Editing an antibody against a four helix bundle protein

The target is a four helix bundle protein: MSKLRTQNYNSNLKSNLRNRSYLFSLDIIKLISSLPNQRIYWTICDQLLRSATSIGANIIEAKASSSRKDFIKFYEIALKSGNETKYWLYLLRDSNLVTDEDVGKLIVEAEELVNMIASSLLTLKGKK

The starting antibody, with VH and VL each numbered sequentially: VH: QVQLQESGPGLVKPSETLSLTCAVSGYSISSRSYWGWIRQPPGKGLEWIGSIFNSENIKYNPSLKSRVTISVDTSKNQFSLKLSSVTAADTAVYYCAGNTKRRRIFLNWGQGTLVTVSS VL: QSVLTQPPSVSAAPGQKVTISCSGSSSIFYRGYVSWYQQLPGTAPKLLIYDDNKRPSGIPDRFSGSKSGTSATLGITGLQTGDEADYYCGTSEFSKPGVFGGGTKLEIK

Computed backbone of the complex, before any changes:
Amino acid sequence: MSKLRTQNYNSNLKSNLRNRSYLFSLDIIKLISSLPNQRIYWTICDQLLRSATSIGANIIEAKASSSRKDFIKFYEIALKSGNETKYWLYLLRDSNLVTDEDVGKLIVEAEELVNMIASSLLTLKGKK
Amino acid sequence: QVQLQESGPGLVKPSETLSLTCAVSGYSISSRSYWGWIRQPPGKGLEWIGSIFNSENIKYNPSLKSRVTISVDTSKNQFSLKLSSVTAADTAVYYCAGNTKRRRIFLNWGQGTLVTVSS
Amino acid sequence: QSVLTQPPSVSAAPGQKVTISCSGSSSIFYRGYVSWYQQLPGTAPKLLIYDDNKRPSGIPDRFSGSKSGTSATLGITGLQTGDEADYYCGTSEFSKPGVFGGGTKLEIK
């Protein structure tokens, strides 16, 4: 029972991860598009957009890979990008450039994506 | 503690600009804060007009965006609304509201001011 | 023009419980926090609930809020004649402007 649930959970997690990371990228684009066109926002938003869209892009690259090692490599890049994305979102919030509502649910989603990627990497490397 | 008071003309002619000011007392609007304008036509519901966060991050209701300007005067501790090209449909009670945190909620409200658009 | 739908009116007797619904799209509710405002006749609105289910200081616990999927609910227990008012739901989704429902008139018998 628990082994079957764990196997099925990991399979569903990978499918859910691709879709969620794509939607997350769209939501980040919507956030950035809603912010003032001012210099203080430009630099942070450029970095946020790059790191946030890299999550989903590397998950797609992993799906297309022909080896386990390449699959893991792309997931590691996605993980690093997810952690960087959290940093930029916190920076926007804590510098008083945006309200809590502007980024709060995005921060939660970024954390969930990072946790899903990290869990998948532990399984792929046999560390669990 | 934090108090808001709307002021401005109660009568505006069609095609002219509606202009209102909200005076904030008990808090410096140069500090982190969220302030906005909400209106209510007689016998109807609330309509968000626009808001400003931390004196810089402005958002407007898309249905009004082409006609609306919100601004801040930190030296007077006031924020303002201008709505251009008014018609009778802009007749409403206008409220200023907001809070002193990093939140998009309307905790503090002014008492409201009726603006009538009429010839 | 409101993307949040509320019933136009509800009624109940003193001491009873009432609920007021607020319906919207999943994109609004998934991304946004729901607030509830009370407007007594001839007065400015007053915040009752924020962050879906939290009460500001001074709001009694007979007012409650909840949210799921595409719906939010304001609950009022121990109804008093002073609760007769208009009630508005509102959202603050990050990609859309602040939005209010059409309002619900609560009538107390």
């Amino acid at each position: 029972m628990s082994k079957l649930r764990t196997q099925n959970y990991n399979s569903n997690l990978k499918s859910n991860l691709r879709n969620r990371s794509y939607l997350f990228s769209l939501d980040i684009i919507k956030l950035i598009s809603s912010l003032p066109n001012q210099r203080i926002y430009w630099t942070i938003c450029d970095q946020l957009l790059r790191s946030a869209t890299s999550i989903g892009a590397n998950i797609i690259e992993a799906k297309a890979s022909s080896s386990r090692k390449d699959f893991i490599k792309f997931y590691e890049i996605a993980l690093k990008s997810g952690n960087e994305t959290k940093y930029w979102l916190y920076l926007l919030r804590d510098s008083n450039l945006v309200t809590d509502e502007d980024v709060g649910k995005l921060i939660v989603e970024a954390e969930e994506l990072v946790n899903m990627i990290a869990s998948s990497l532990l399984t792929l490397k046999g560390k669990k | 503690q934090v108090q808001l008071q709307e002021s401005g003309p109660g009568l505006v002619k069609p095609s002219e600009t509606l202009s209102l000011t909200c005076a904030v007392s008990g808090y410096s609007i140069s500090s982190r804060s969220y302030w906005g304008w909400i209106r209510q036509p007689p016998g109807k519901g609330l309509e968000w007009i626009g808001s400003i966060f931390n004196s810089e991050n402005i958002k407007y209701n898309p249905s009004l965006k082409s006609r609306v300007t919100i601004s801040v005067d930190t030296s007077k501790n006031q924020f303002s609304l201008k709505l251009s090209s008014v018609t009778a449909a802009d007749t409403a009670v206008y409220y200023c509201a907001g809070n002193t945190k990093r939140r998009r909620i309307f905790l503090n409200w002014g008492q409201g001011t009726l603006v009538t658009v009429s010839s | 023009q409101s993307v949040l739908t509320q019933p136009p009116s509800v009624s109940a007797a003193p001491g009873q419980k009432v609920t007021i619904s607020c319906s919207g799209s999943s994109s609004i509710f998934y991304r946004g926090y729901v607030s509830w405002y009370q407007q007594l006749p001839g007065t400015a609105p007053k915040l009752l609930i924020y962050d879906d289910n939290k009460r500001p200081s001074g709001i009694p616990d007979r007012f409650s809020g909840s949210k799921s999927g595409t719906s939010a609910t304001l609950g009022i227990t121990g109804l008093q004649t002073g609760d007769e008012a208009d009630y508005y739901c509102g959202t603050s989704e990050f990609s859309k402007p602040g939005v209010f429902g059409g309002g619900t008139k609560l009538e107390i018998k």

All structures and binding outcomes here are computed predictions, with no experiments behind them.

The first round tries VH S31N+E56V. VH S31 has no steady target contact, and VH E56 only grazes target P36 and Q38. Is this variant predicted to be the better binder? Yes, and it becomes the parent, the design that further edits build on. VH V56 rests against target Y41, and its backbone hydrogen-bonds to Q38. Valine plausibly suits that aromatic neighbour better than glutamate does, though VH N31, still out of contact, could also contribute.

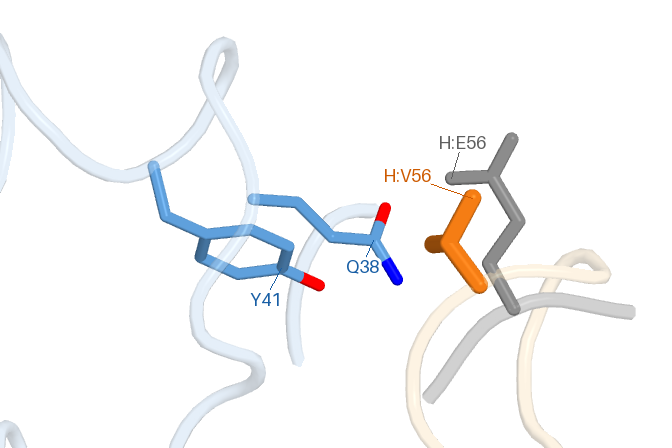
VH E56V beside target Q38 and Y41, with the old side chain gray, the new one orange and the target blue. Here and below, any dashes link polar atoms that lie close in one sampled model; the text counts only contacts that most of the models share.

VL I28L changes a CDR-L1 residue with no steady hold on the target. Would it bind less well than the parent? No, it is predicted to bind about as well, and the parent stays. Leucine makes no lasting contact either, and a new backbone hydrogen bond from VL G32 to target K105 brings no evident benefit.

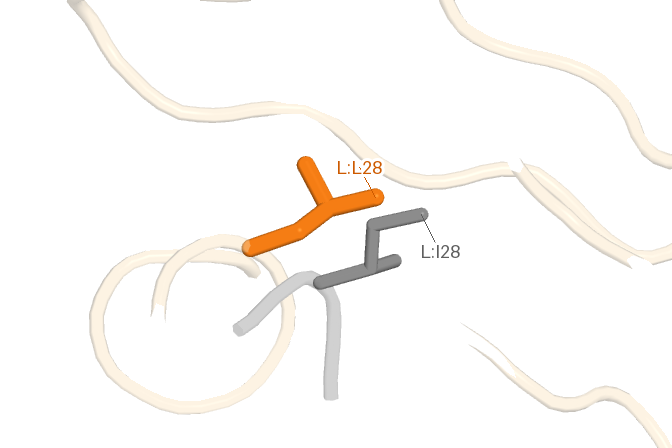
VL I28L, with no target residue close enough to draw.

Next comes VH V56E+K59Y. The valine touches target Q38 and Y41, while the lysine hydrogen-bonds to target S34. Does the pair sacrifice binding strength? Yes, predicted strength falls sharply, and both edits are dropped. The restored glutamate finds no steady partner, and the tyrosine bonds to target D102 instead of S34. Losing the Y41 packing and the S34 bonds may loosen CDR-H2, but the two effects cannot be separated.

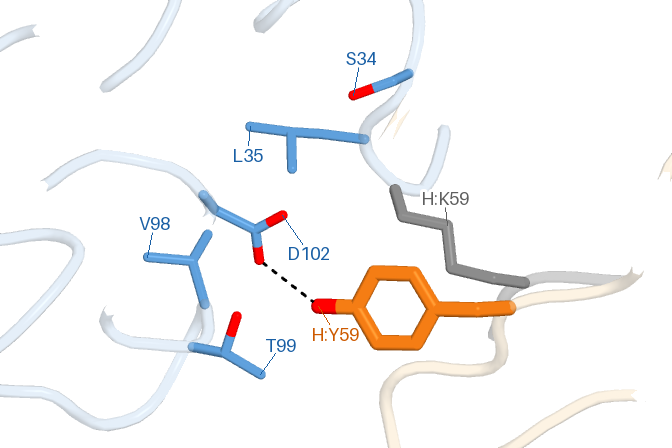
VH K59Y with target S34, L35, V98, T99 and D102.

VH N57F+R103W replaces an asparagine that lies against target P36 and hydrogen-bonds to the L97 backbone, and an arginine that touches target D100 and salt-bridges E101. True or false: the variant is predicted to bind less tightly. True, by a wide margin, so the parent stays. The antibody cannot be placed reliably, leaving its new contacts unknown. Bulky rings may fit poorly where polar side chains had specific partners, and either edit could be responsible.

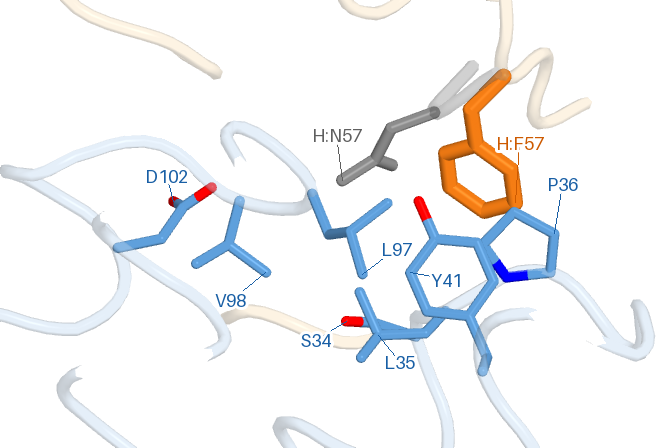
VH N57F with nearby target residues, including P36, Y41 and L97.

In VL Y30S+F94I, the old tyrosine bonds to target K105 through its backbone, and the phenylalanine leans on target L31 and D102. Does the variant still hold on as well? Yes, just as well in the prediction, and the parent is kept. Serine preserves the backbone bond, which needs no particular side chain. Isoleucine loses steady contact, suggesting that the ring's packing is dispensable.

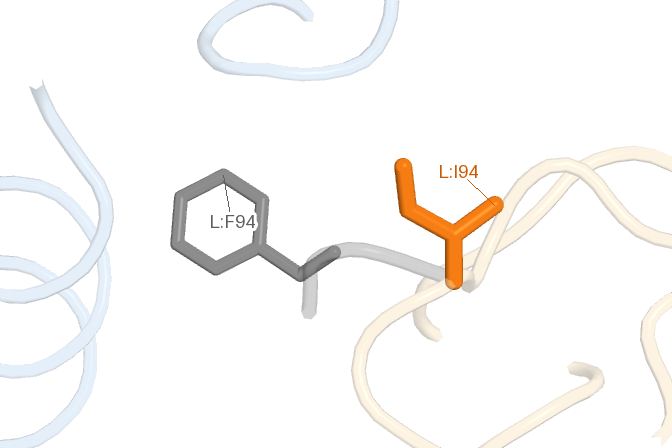
VL F94I, with the old binder laid onto the new pose and no target residue near enough to draw.

VH N57G removes the side chain that meets target P36 and the L97 backbone. Is this predicted to be the better binder? No, it is predicted far worse and is discarded. Glycine only brushes target P36 and Y41, and new links from VH K59 to target D102 and VL G32 to target K105 do not compensate. The asparagine probably anchors CDR-H2, and glycine may also make the loop floppier.

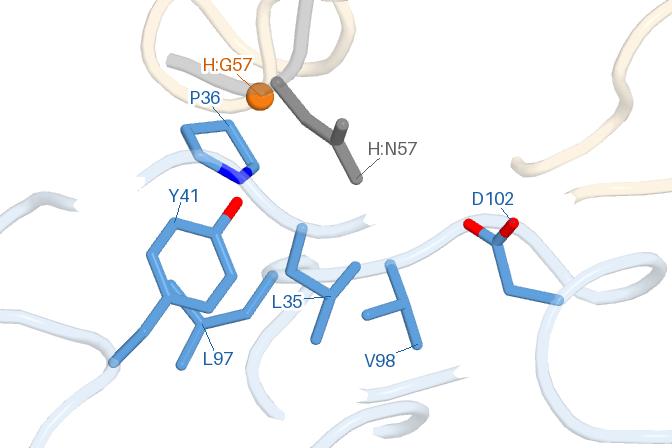
VH N57G with target L35, P36, Y41, L97, V98 and D102.

VL F94Y adds a hydroxyl to the ring resting on target L31 and D102. Would it bind less well? No, modelled binding is about the same, so the parent stands. Tyrosine keeps those contacts, reaches target K30 and makes a backbone hydrogen bond to S34, while VH R102 stops packing against target N96. Extra contacts at one position need not improve the whole interface.

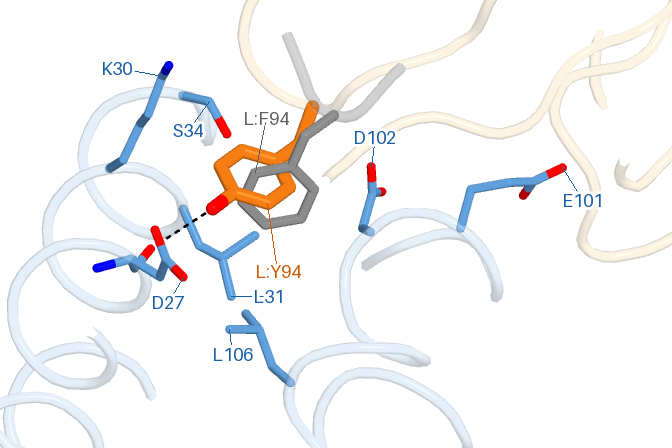
VL F94Y among target residues including K30, L31, S34 and D102.

The next round combines VH R102K+VL F94Y. The phenylalanine touches target L31 and D102; the arginine salt-bridges target D94 and D100 and hydrogen-bonds to N96 and the R93 backbone. Does this sacrifice binding strength? Yes, predicted strength drops, and the pair is set aside. Lysine keeps the bonds to target R93 and D100 but loses D94 and N96, while tyrosine gains contacts, including a hydrogen bond to target D27. Since VL F94Y alone is neutral, lysine is the likely cause: its single amine cannot span as many partners as arginine's broad tip.

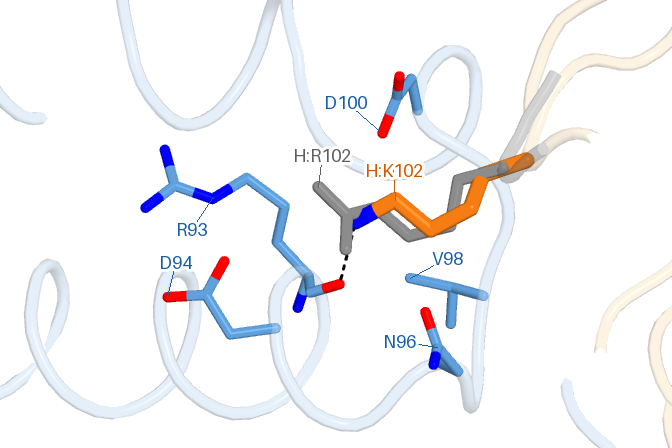
VH R102K with target R93, D94, N96, V98 and D100.

VH R104S+L107E changes an arginine that contacts target T99 and E101 and salt-bridges D102, plus a leucine with no steady contact. True or false: the variant is predicted to bind less tightly. False; it is predicted to bind more tightly and becomes the parent. Serine keeps the backbone bond to target E101 and adds a side-chain hydrogen bond, while VH K59 takes over the D102 salt bridge. A smaller residue may let CDR-H3 settle better, though VH E107 could help without touching the target.

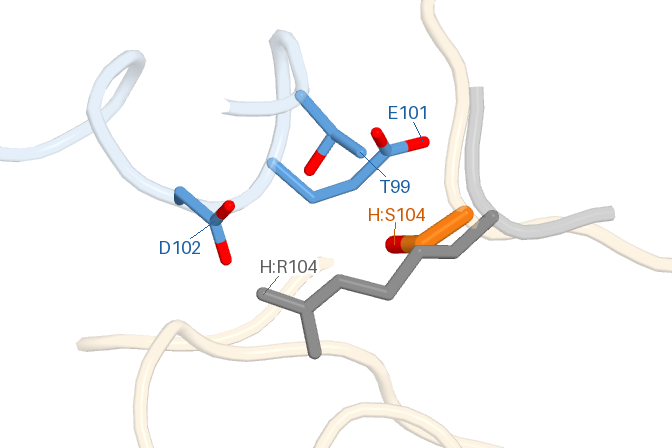
VH R104S with target T99, E101 and D102.

VH I58T+VL I28L swaps two isoleucines, the first skimming target P36 and the second lacking steady contact. Does the variant hold on as well as before? Yes, predicted binding is comparable, and the parent is unchanged. Threonine still only skims P36 and leucine stays unengaged, which probably explains the small effect.

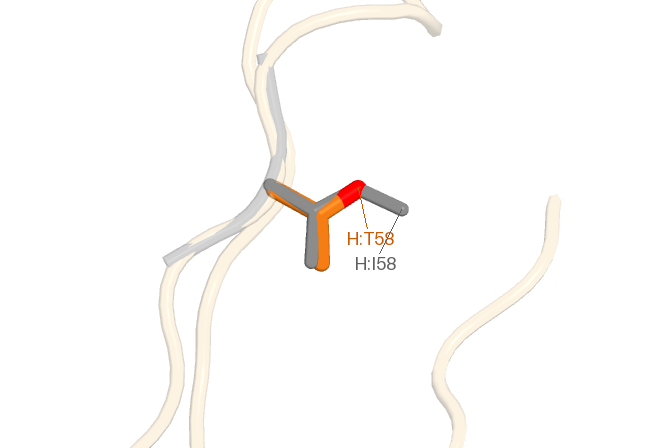
VH I58T, with no target residue close enough to show.

VH T100P+VL P97G adds a proline to CDR-H3 and removes one from CDR-L3, at positions without lasting target contacts. Is this predicted to be the better binder? No, it is predicted comparable and is not adopted. Neither new residue engages the target, and the loops seem to tolerate the combined change in flexibility.

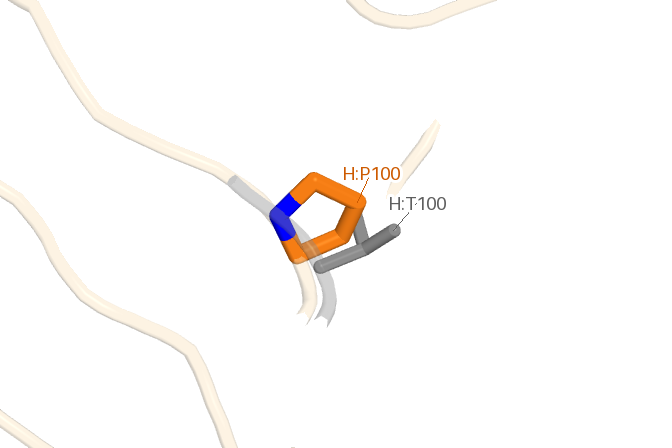
VH T100P, with no target residue within drawing distance.

VH Y34D+VL F94H replaces a tyrosine lying against target T99 and a phenylalanine that now spans target D27, K30, L31, D102 and L106. Would it bind less well? Yes, far less well in the prediction, and it is dropped. No dependable bound arrangement emerges, so contacts cannot explain the loss. VL position 94 has tolerated other edits, which casts suspicion on placing aspartate near the target's acidic D100 to D102 stretch, but histidine is not cleared.

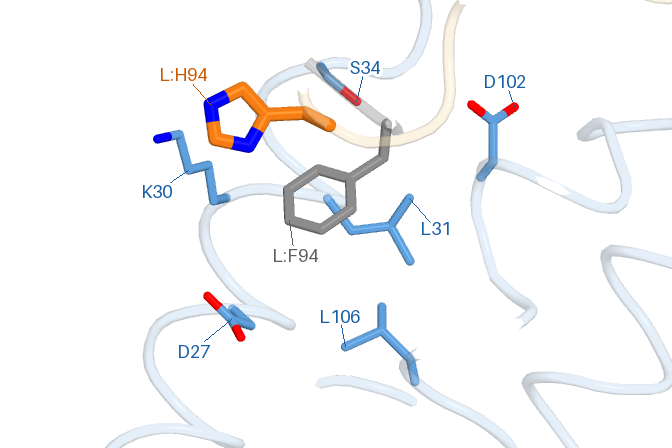
VL F94H laid onto the earlier design's pose, with target D27, K30, L31, S34, D102 and L106.

VL E93D shortens a glutamate that only just reaches target E101. Does it sacrifice binding strength? No, predicted strength improves, making this the new parent. Aspartate salt-bridges target K105, and the backbones of VL S27 and I28 bond to that lysine too. VL R31 gives up its salt bridge to target D27 and settles against V108. The shorter acid probably positions its charge better for K105, away from the like-charged E101.

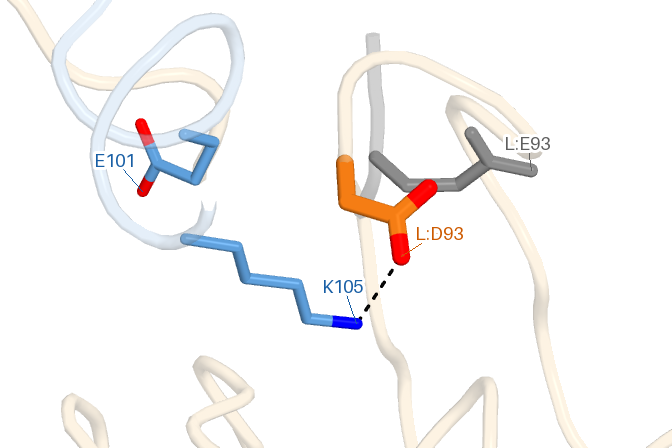
VL E93D with target E101 and K105.

VH F53A removes a ring lying across target N96, L97, V98 and T99. True or false: the variant is predicted to bind less tightly. True, so the parent stays. Alanine scarcely reaches T99, and new packing between VH N54 and target N96 does not make up the difference. This target loop seems to need a broad side chain to cover it.

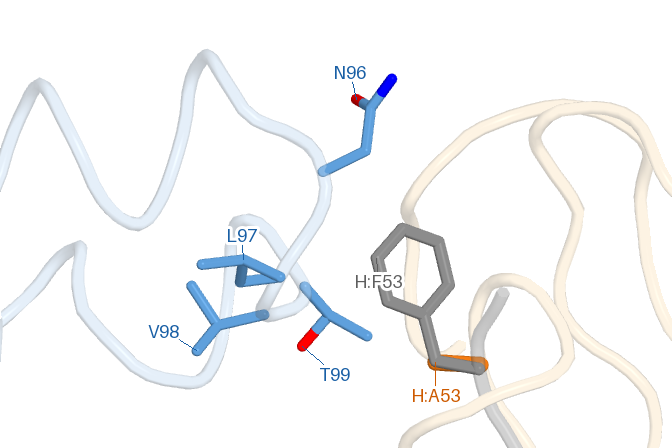
VH F53A with target N96, L97, V98 and T99.

The best design carries VH S31N+E56V+R104S+L107E and VL E93D, and is predicted to bind far better than the start: VH: QVQLQESGPGLVKPSETLSLTCAVSGYSISNRSYWGWIRQPPGKGLEWIGSIFNSVNIKYNPSLKSRVTISVDTSKNQFSLKLSSVTAADTAVYYCAGNTKRRSIFENWGQGTLVTVSS VL: QSVLTQPPSVSAAPGQKVTISCSGSSSIFYRGYVSWYQQLPGTAPKLLIYDDNKRPSGIPDRFSGSKSGTSATLGITGLQTGDEADYYCGTSDFSKPGVFGGGTKLEIK

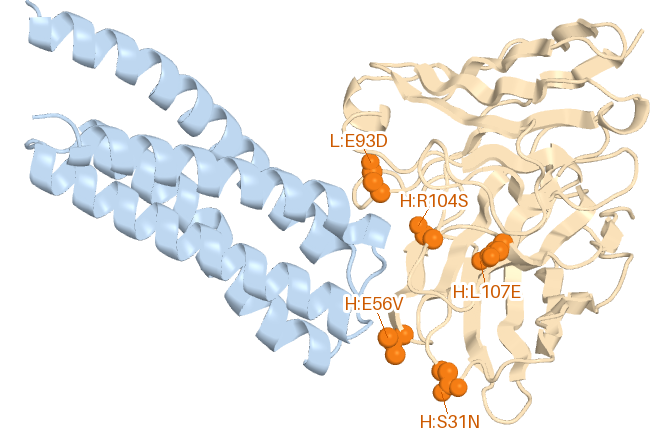
The whole final complex, with the target pale blue, the binder pale orange and side chains that differ from the start as orange spheres.

The predictions favor a binder that grips the target from R93 to D102, with a broad ring at VH 53, asparagine at VH 57 to bond the L97 backbone, and arginine at VH 102 to bridge D94 and D100. They also favor a short acid at VL 93 facing target K105. Valine at VH 56 against target Y41 and serine at VH 104 beside target E101 look useful, though each arrives with a second edit. VL 28, 30 and 94 appear more forgiving.

The predictions argue against shrinking VH F53 or N57, or trading VH R102 for lysine. On the less certain evidence of paired edits, they also favor keeping tyrosine at VH 34 and positive side chains at VH 59 and 103, facing the target's acidic stretch.